# Tuning a minibinder against a hemerythrin-like protein

The target is a hemerythrin-like metal-binding protein from Chromatiaceae.

Target sequence: MALIEDFEARFLLGVPAMDRNHREFVDLLNRMDGASSASFADLFAEMVLQTHAHFAAEEAMMRETAFGPIAEHRAEHQRVLGDLERFARQVRRGRVAMARAYVIEQMPGWFAQHALTMDSALAAHLRRKQVAAVVDR

Starting binder: MSRRERERILREIRRVIRRFPRELAERLEGMVELIEFQLDEGTPGARQFARAQAEALARFLAEKAPGPAADELVRLVRRLVA

Structure prediction before any mutation:
């Protein structure tokens, strides 16, 4: 059983770039469940890199469209990246147990909450800006 | 909780974890390490996550290894995050 199931029914936000990034994250997280220590370490490192890129892309969209709650959204991204870097240092030393507990026990709930609250607000904002731009043409 | 009391509880936790099969003990050690990480961060949100993690550990043990060692470990972990 996957850590996060039914992505298409539960987590589509209607902004293709965000949906693609979120789908990639969910697929990667689900692959880490049950992985050997060596496989887990490689997947975790990949997930950290993808998370950096995903957050940077969201923050660029927030800046480009003047998303009002950008400060709060960025603060949550920085908190998560800080935690991930601390786990990544342990993983680089061959110690995966704490990162595995985080991936299995905390990240699914965090992702669901973050995607359906903060990212949902950003997605709604982006769709409104997209509609406004089409009308003005 | 004082730093000395936390360390005493953690030593007891590690002692109890050694009573479990190795693969299960590794999982339990990771769960406790995450609790320690959250408690060291010390924010209200981190404390809330630590308490939620303690309950996840309790559910894991109820499913995978119910018994006196599990009961003792759950009691200790709940004290740690109280």
């Amino acid at each position: 059983m996957a850590l996060i199931e039914d992505f298409e029914a539960r987590f589509l936000l209607g902004v293709p770039a965000m949906d693609r990034n979120h789908r990639e994250f969910v697929d990667l997280l689900n692959r880490m469940d049950g992985a050997s220590s060596a496989s887990f370490a490689d997947l975790f490192a990949e997930m950290v890199l993808q998370t950096h890129a995903h957050f940077a892309a969201e923050e660029a969209m927030m800046r480009e469209t003047a998303f009002g709650p950008i400060a709060e959204h960025r603060a949550e991204h920085q908190r998560v990246l800080g935690d991930l870097e601390r786990f990544a240092r342990q993983v680089r030393r061959g110690r995966v147990a704490m990162a595995r507990a985080y991936v299995i026990e905390q990240m699914p709930g965090w992702f669901a909450q973050h995607a359906l609250t903060m990212d949902s607000a950003l997605a709604a904002h982006l769709r409104r800006k997209q509609v406004a731009a089409v009308v003005d043409r | 909780m004082s730093r000395r009391e936390r360390e005493r509880i953690l030593r007891e936790i590690r002692r109890v974890i050694r009573r479990f099969p190795r693969e299960l003990a590794e999982r339990l050690e990771g769960m406790v390490e995450l609790i320690e990480f959250q408690l060291d961060e010390g924010t209200p949100g981190a404390r809330q996550f630590a308490r939620a993690q303690a309950e996840a550990l309790a559910r894991f043990l109820a499913e995978k290894a119910p018994g006196p060692a599990a009961d003792e470990l759950v009691r200790l972990v709940r004290r740690l995050v109280a």

Every structure and binding outcome here is predicted by computer rather than measured.

Mutant 1. R27V is predicted to weaken binding relative to the starting design, which remains the running best. R27, on the binder's second helix, forms a salt bridge with target E105. Valine has neither the charge nor the reach to replace it, which may be why the mutant cannot be placed reliably on the target.

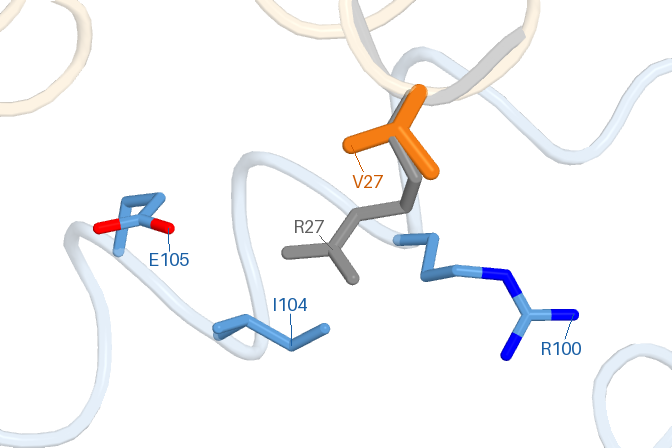
R27V overlaid on the earlier pose near target R100, I104 and E105, with the old side chain gray, the new one orange and target residues blue. The close-ups each come from a single predicted structure, whose polar contacts are dashed; the text goes by what most predictions agree on, which may be fewer bonds.

Mutant 2. E33Q+Q38Y is expected to be a much stronger binder and becomes the running best. On helix 2, position 33 sheds its negative charge and still rests against target M98. Position 38 trades a hydrogen bond to target Q106 for glancing contact with Y102 and Q106. These contacts don't explain so large a gain, and neither mutation can be credited alone.

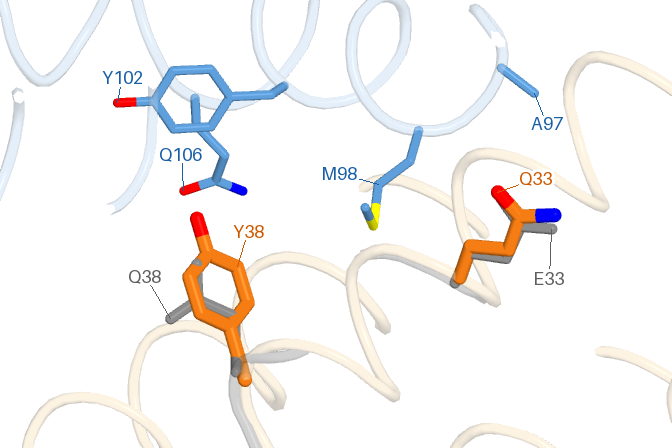
E33Q+Q38Y beside target A97, M98, Y102 and Q106.

Mutant 3. F60V is predicted to strengthen binding and is carried forward. On helix 3, F60 has no consistent contact with the target, and valine only grazes target E105. Elsewhere, binder Y38 gains a hydrogen bond to target Q106 as binder Q53 loses one, and binder Q53 and A56 stop packing against E105. The smaller side chain may let the helices settle differently.

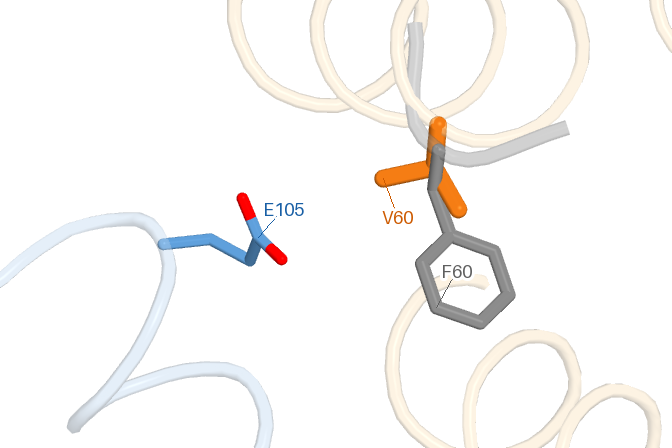
F60V with target E105.

Mutant 4. With F37K, predicted binding weakens. On helix 2, F37 lies against target D83, R86, F87 and M98. Lysine keeps those neighbours and adds a salt bridge to D83, but the bridge between binder E41 and target R86 disappears. The new charge pair apparently cannot make up for losing both the old one and the aromatic ring.

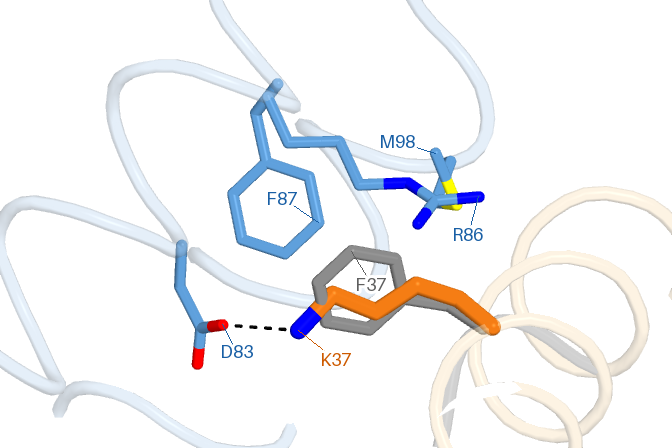
F37K among target D83, R86, F87 and M98.

Mutant 5. L34N is expected to be a far weaker binder. L34, in the middle of helix 2, nestles against a largely hydrophobic patch of target F87, M98, A101 and Y102. With asparagine, no dependable binding arrangement emerges. Its amide probably gives up water without finding good hydrogen-bond partners in return.

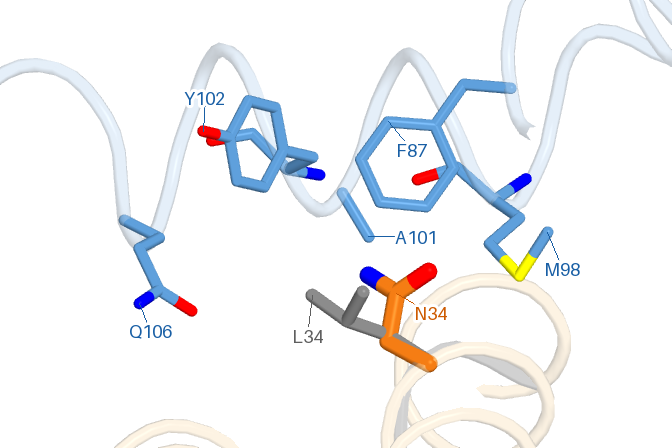
L34N overlaid on the earlier pose, with target F87, M98, A101 and Y102.

Mutant 6. R27H+E41Y is predicted to weaken binding. Both helix 2 positions exchange a salt bridge for a hydrogen bond: H27 bonds to target E105 and lies against A101 and I104, while Y41 bonds to target D83 instead of pairing with R86. Binder L34 also loses contact with A101. The charge pairs may be worth more than their replacements, though the two effects cannot be separated.

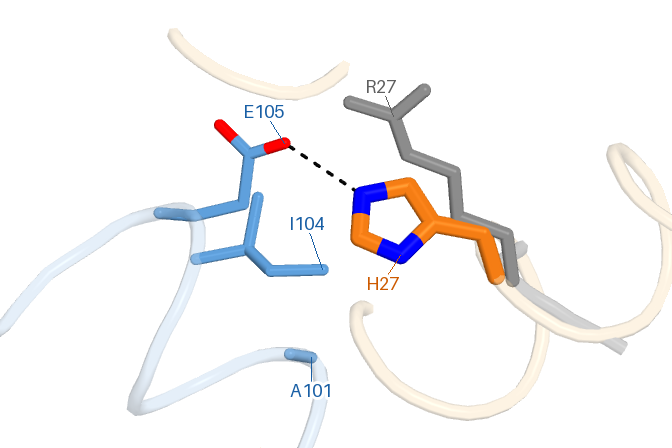
R27H beside target A101, I104 and E105.

Mutant 7. L34V sharply weakens predicted binding. Valine keeps target M98, A101 and Y102 and adds Q106, but no longer reaches F87. The surrounding contacts shift too: binder F37 leaves target M98, and binder Y38 moves its hydrogen bond from target Q106 to D83. New contacts from binder M31 and F49 do not compensate. Being hydrophobic seems insufficient at position 34 without leucine's reach.

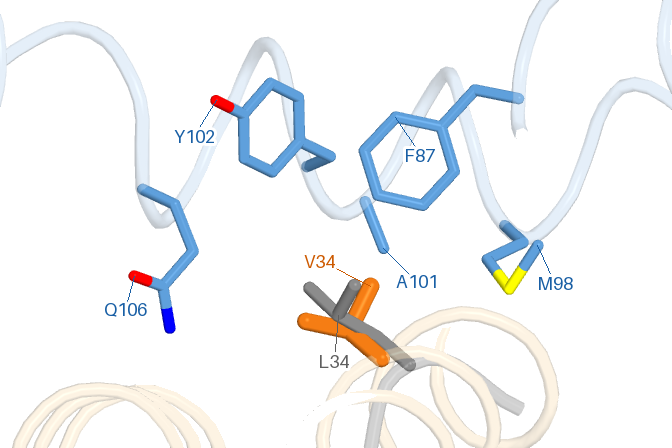
L34V among target F87, M98, A101, Y102 and Q106.

Mutant 8. L34I+Q53N is expected to be a much weaker binder. Isoleucine holds on to target A101 and Y102 but loses F87 and M98. On helix 3, N53 gains a hydrogen bond to target Q106, while binder Y38 stops packing there and bonds to target D83. Isoleucine branches closer to the backbone than leucine and may fit poorly, although this pair alone cannot assign the blame.

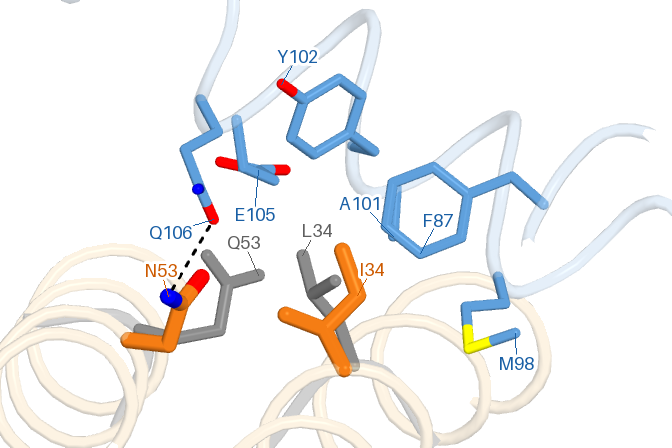
L34I+Q53N with target F87, M98, A101, Y102 and Q106.

Mutant 9. Q33D is predicted to weaken binding. Either side chain sits against target M98, but with aspartate, binder Y38 loses its hydrogen bond to target Q106, while binder Q53 picks up contact with target E105. A short, charged side chain is plausibly a poorer neighbour for methionine than a longer, neutral one.

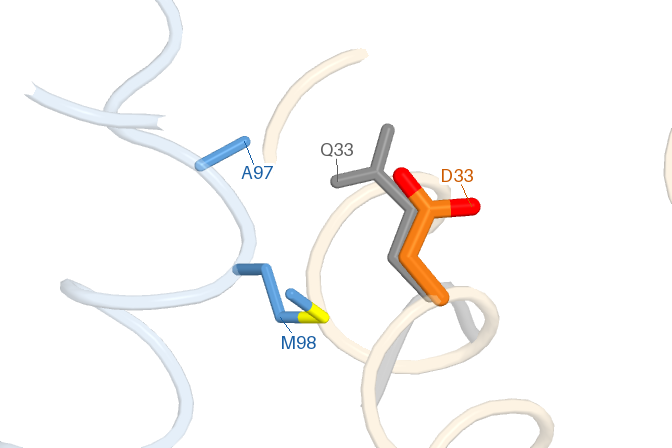
Q33D beside target A97 and M98.

Mutant 10. For M31N, the prediction is much weaker binding. On helix 2, M31 leans on target E105, whereas asparagine only skims A101 and E105. Binder Y38 also lets go of target Q106, and binder Q53 takes up contacts with E105 and Q106. Methionine's long, flexible, nonpolar chain probably fills space that a short amide cannot.

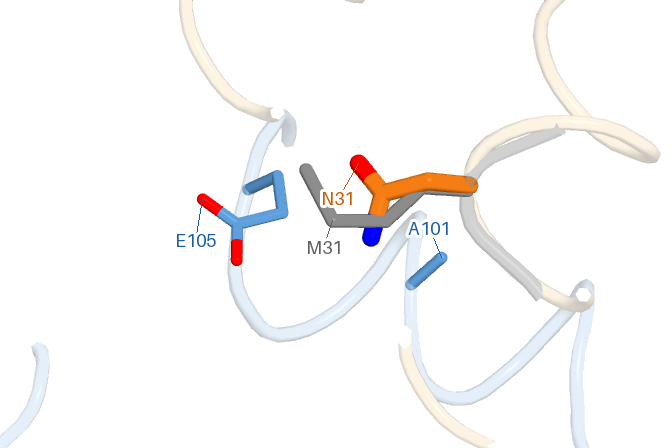
M31N near target A101 and E105.

Mutant 11. R27M+L34Y is expected to be a far weaker binder. The mutant has no trustworthy placement on the target, so its contacts are unknown. Methionine cannot keep the salt bridge to target E105, and tyrosine may be too bulky for leucine's place against target F87, M98, A101 and Y102. Either mutation, or both, could be responsible.

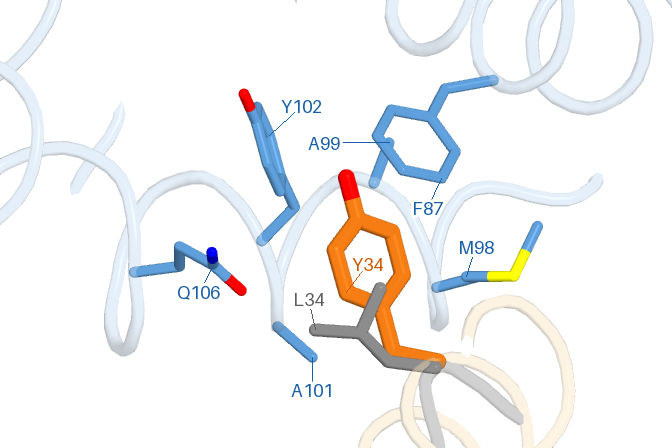
L34Y overlaid on the earlier pose, with target F87, M98, A101 and Y102.

Mutant 12. Q33L+E41W is predicted to weaken binding greatly. In the running best, Q33 touches target M98 and E41 pairs with target R86. The mutant puts hydrophobic residues at both polar positions, and its docking is too uncertain to interpret. Losing the salt bridge is one possible cause, but neither mutation is tested alone.

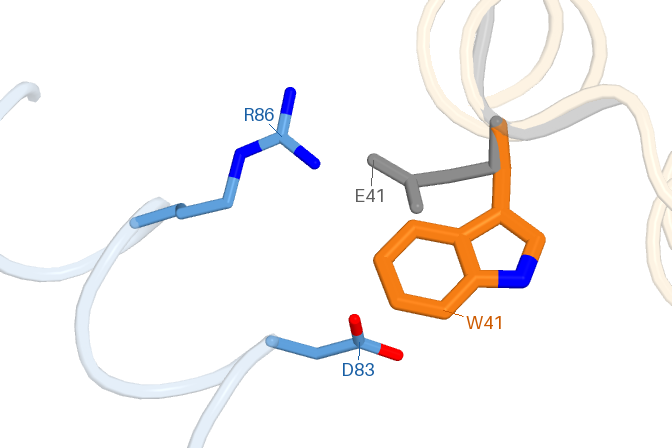
E41W overlaid on the earlier pose near target D83 and R86.

Mutant 13. E26G gives a weaker predicted binder. E26, on helix 2, only brushes target A97, and glycine makes no lasting contact, so the interface offers little explanation. Glycine tends to destabilize helices, and it may loosen the backbone right beside binder R27.

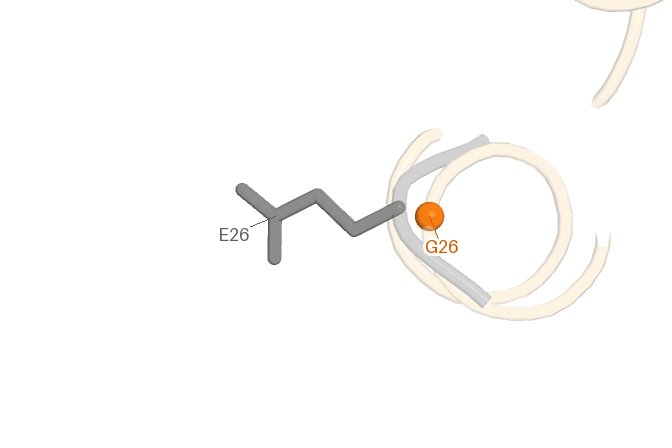
E26G, with no target residue close enough to be drawn.

Mutant 14. E26Q+F37W is expected to bind much more weakly. E26 has only marginal contact with target A97, while F37 fits against target D83, R86, F87 and M98. No reliable complex emerges for the mutant. Crowding by tryptophan's larger ring is a reasonable guess, but a contribution from E26Q cannot be excluded.

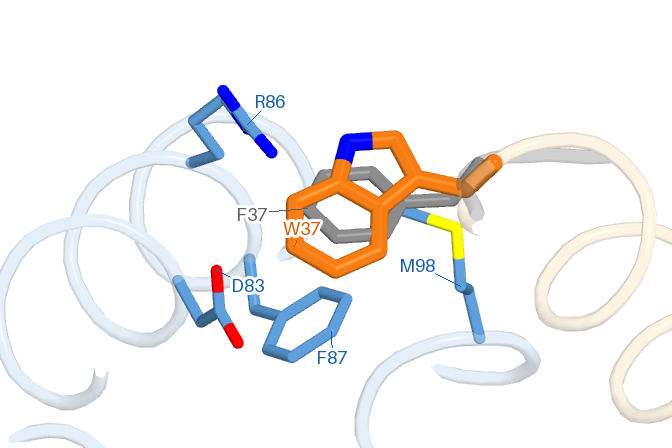
F37W with target D83, R86, F87 and M98.

Mutant 15. Y38E is predicted to weaken binding substantially. In the running best, the tyrosine both rests on target Q106 and hydrogen-bonds to it. Glutamate does neither, and it puts a negative charge near target D83. Lost contact and charge repulsion probably add up.

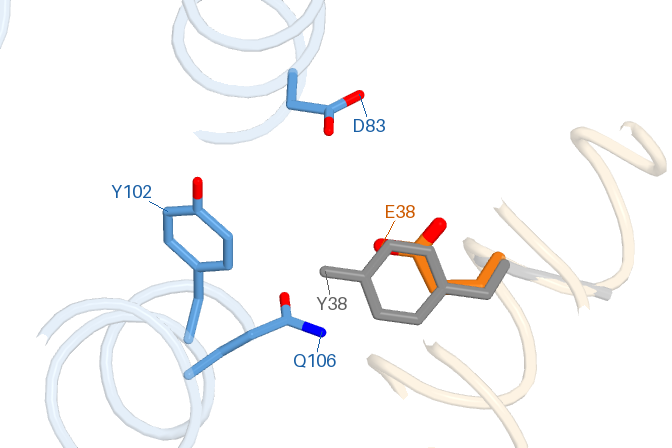
Y38E near target D83, Y102 and Q106.

Mutant 16. Q53N is expected to be a stronger binder and becomes the running best. Q53 makes only faint contact with target A101, E105 and Q106, whereas asparagine forms a hydrogen bond to Q106. A chain shorter by one carbon seems to position the same amide better. Since Q53N helps alone, L34I is the likely cause of the loss in mutant 8.

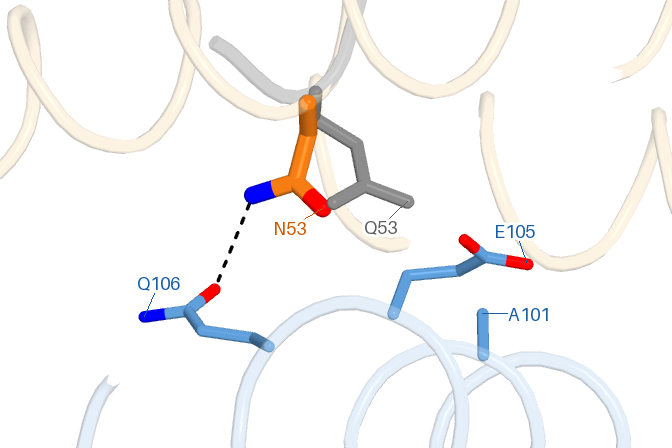
Q53N beside target A101, E105 and Q106.

Mutant 17. F37L weakens predicted binding by a wide margin. Leucine retains target R86 and M98 but loses D83 and F87. New contacts, from binder M31 to target A101 and from binder Y38 to D83, do not rescue it. Phenylalanine's broad, flat ring appears to cover this surface better than either leucine or lysine.

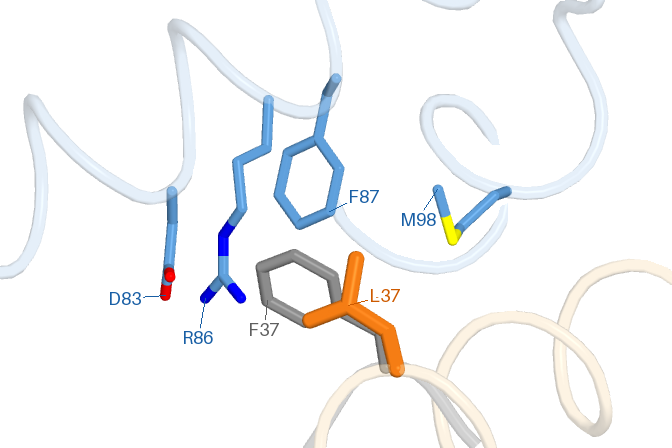
F37L among target D83, R86, F87 and M98.

Mutant 18. G30I+F49S is expected to be a much weaker binder. On helix 2, G30 lies just within reach of target A97, M98 and A101, and isoleucine presses on A101. On helix 3, position 49 swaps packing against target R79 and Q106 for hydrogen bonds to R79 and D83. Binder Q33 loses M98, binder F37 loses D83, and binder Y38 gives up its bond to Q106 while engaging target D83 and F87. Added bulk at 30 or the missing ring at 49 could drive this rearrangement.

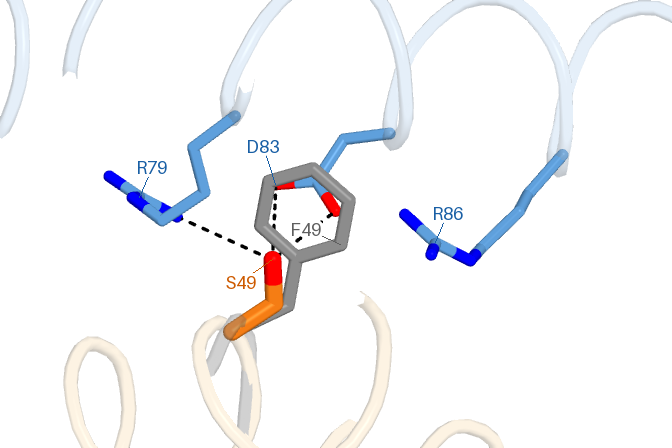
F49S, with the old binder overlaid on the new pose, near target R79, D83 and R86.

Mutant 19. Q33Y is predicted to weaken binding, so glutamine stays. Tyrosine keeps the contact with target M98 and adds one with A97. The contacts don't explain the loss, but they show that touching more of the target need not improve a design.

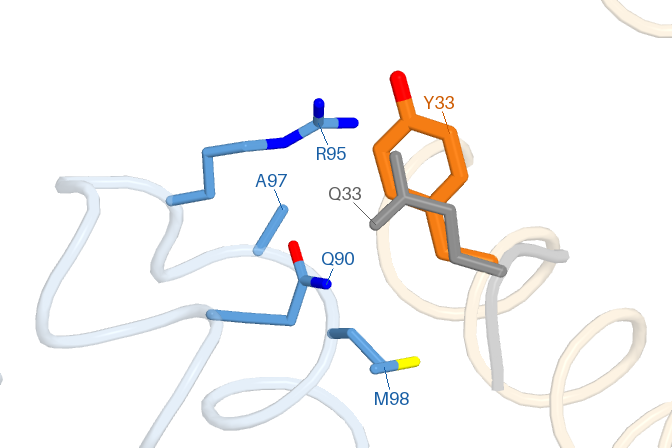
Q33Y near target Q90, R95, A97 and M98.

The best design overall is mutant 16, which carries E33Q+Q38Y+Q53N+F60V. Its interface is modelled with confidence, and it is predicted to bind far more strongly than the starting design.

Final binder: MSRRERERILREIRRVIRRFPRELAERLEGMVQLIEFYLDEGTPGARQFARANAEALARVLAEKAPGPAADELVRLVRRLVA

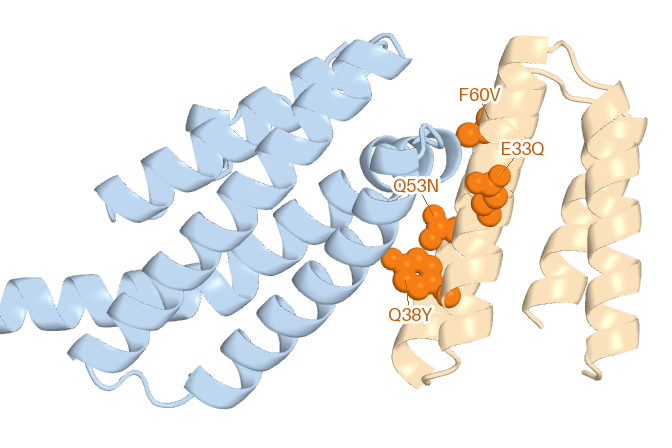
The whole final complex, with the target pale blue, the binder pale orange and side chains that differ from the start as orange spheres.

For this target, the predictions favor a closely fitted hydrophobic centre on the binder's second helix. That means leucine at 34 against target F87, M98, A101 and Y102, phenylalanine at 37 across target D83, R86, F87 and M98, and methionine at 31 against target E105. Shape seems to matter, since even L34V and F37L lose contact with F87 and fare much worse.

Around that centre, they favor arginine at binder position 27 to pair with target E105, glutamine at 33 beside target M98, and tyrosine at 38 and asparagine at 53 to hydrogen-bond with target Q106. Valine does better than phenylalanine at binder position 60, probably indirectly. Binder G30, E41 and F49 change only in double mutants, so their roles are less certain. E41 bridges to target R86 in some models but sits near the like-charged D83 in the final one.

The predictions argue against short polar side chains at binder positions 31 and 34, negative charge at 33 or 38, tyrosine at 33, glycine at 26 and giving up the salt bridge at 27. Extra contacts elsewhere do not appear to make up for a poorer fit at the centre.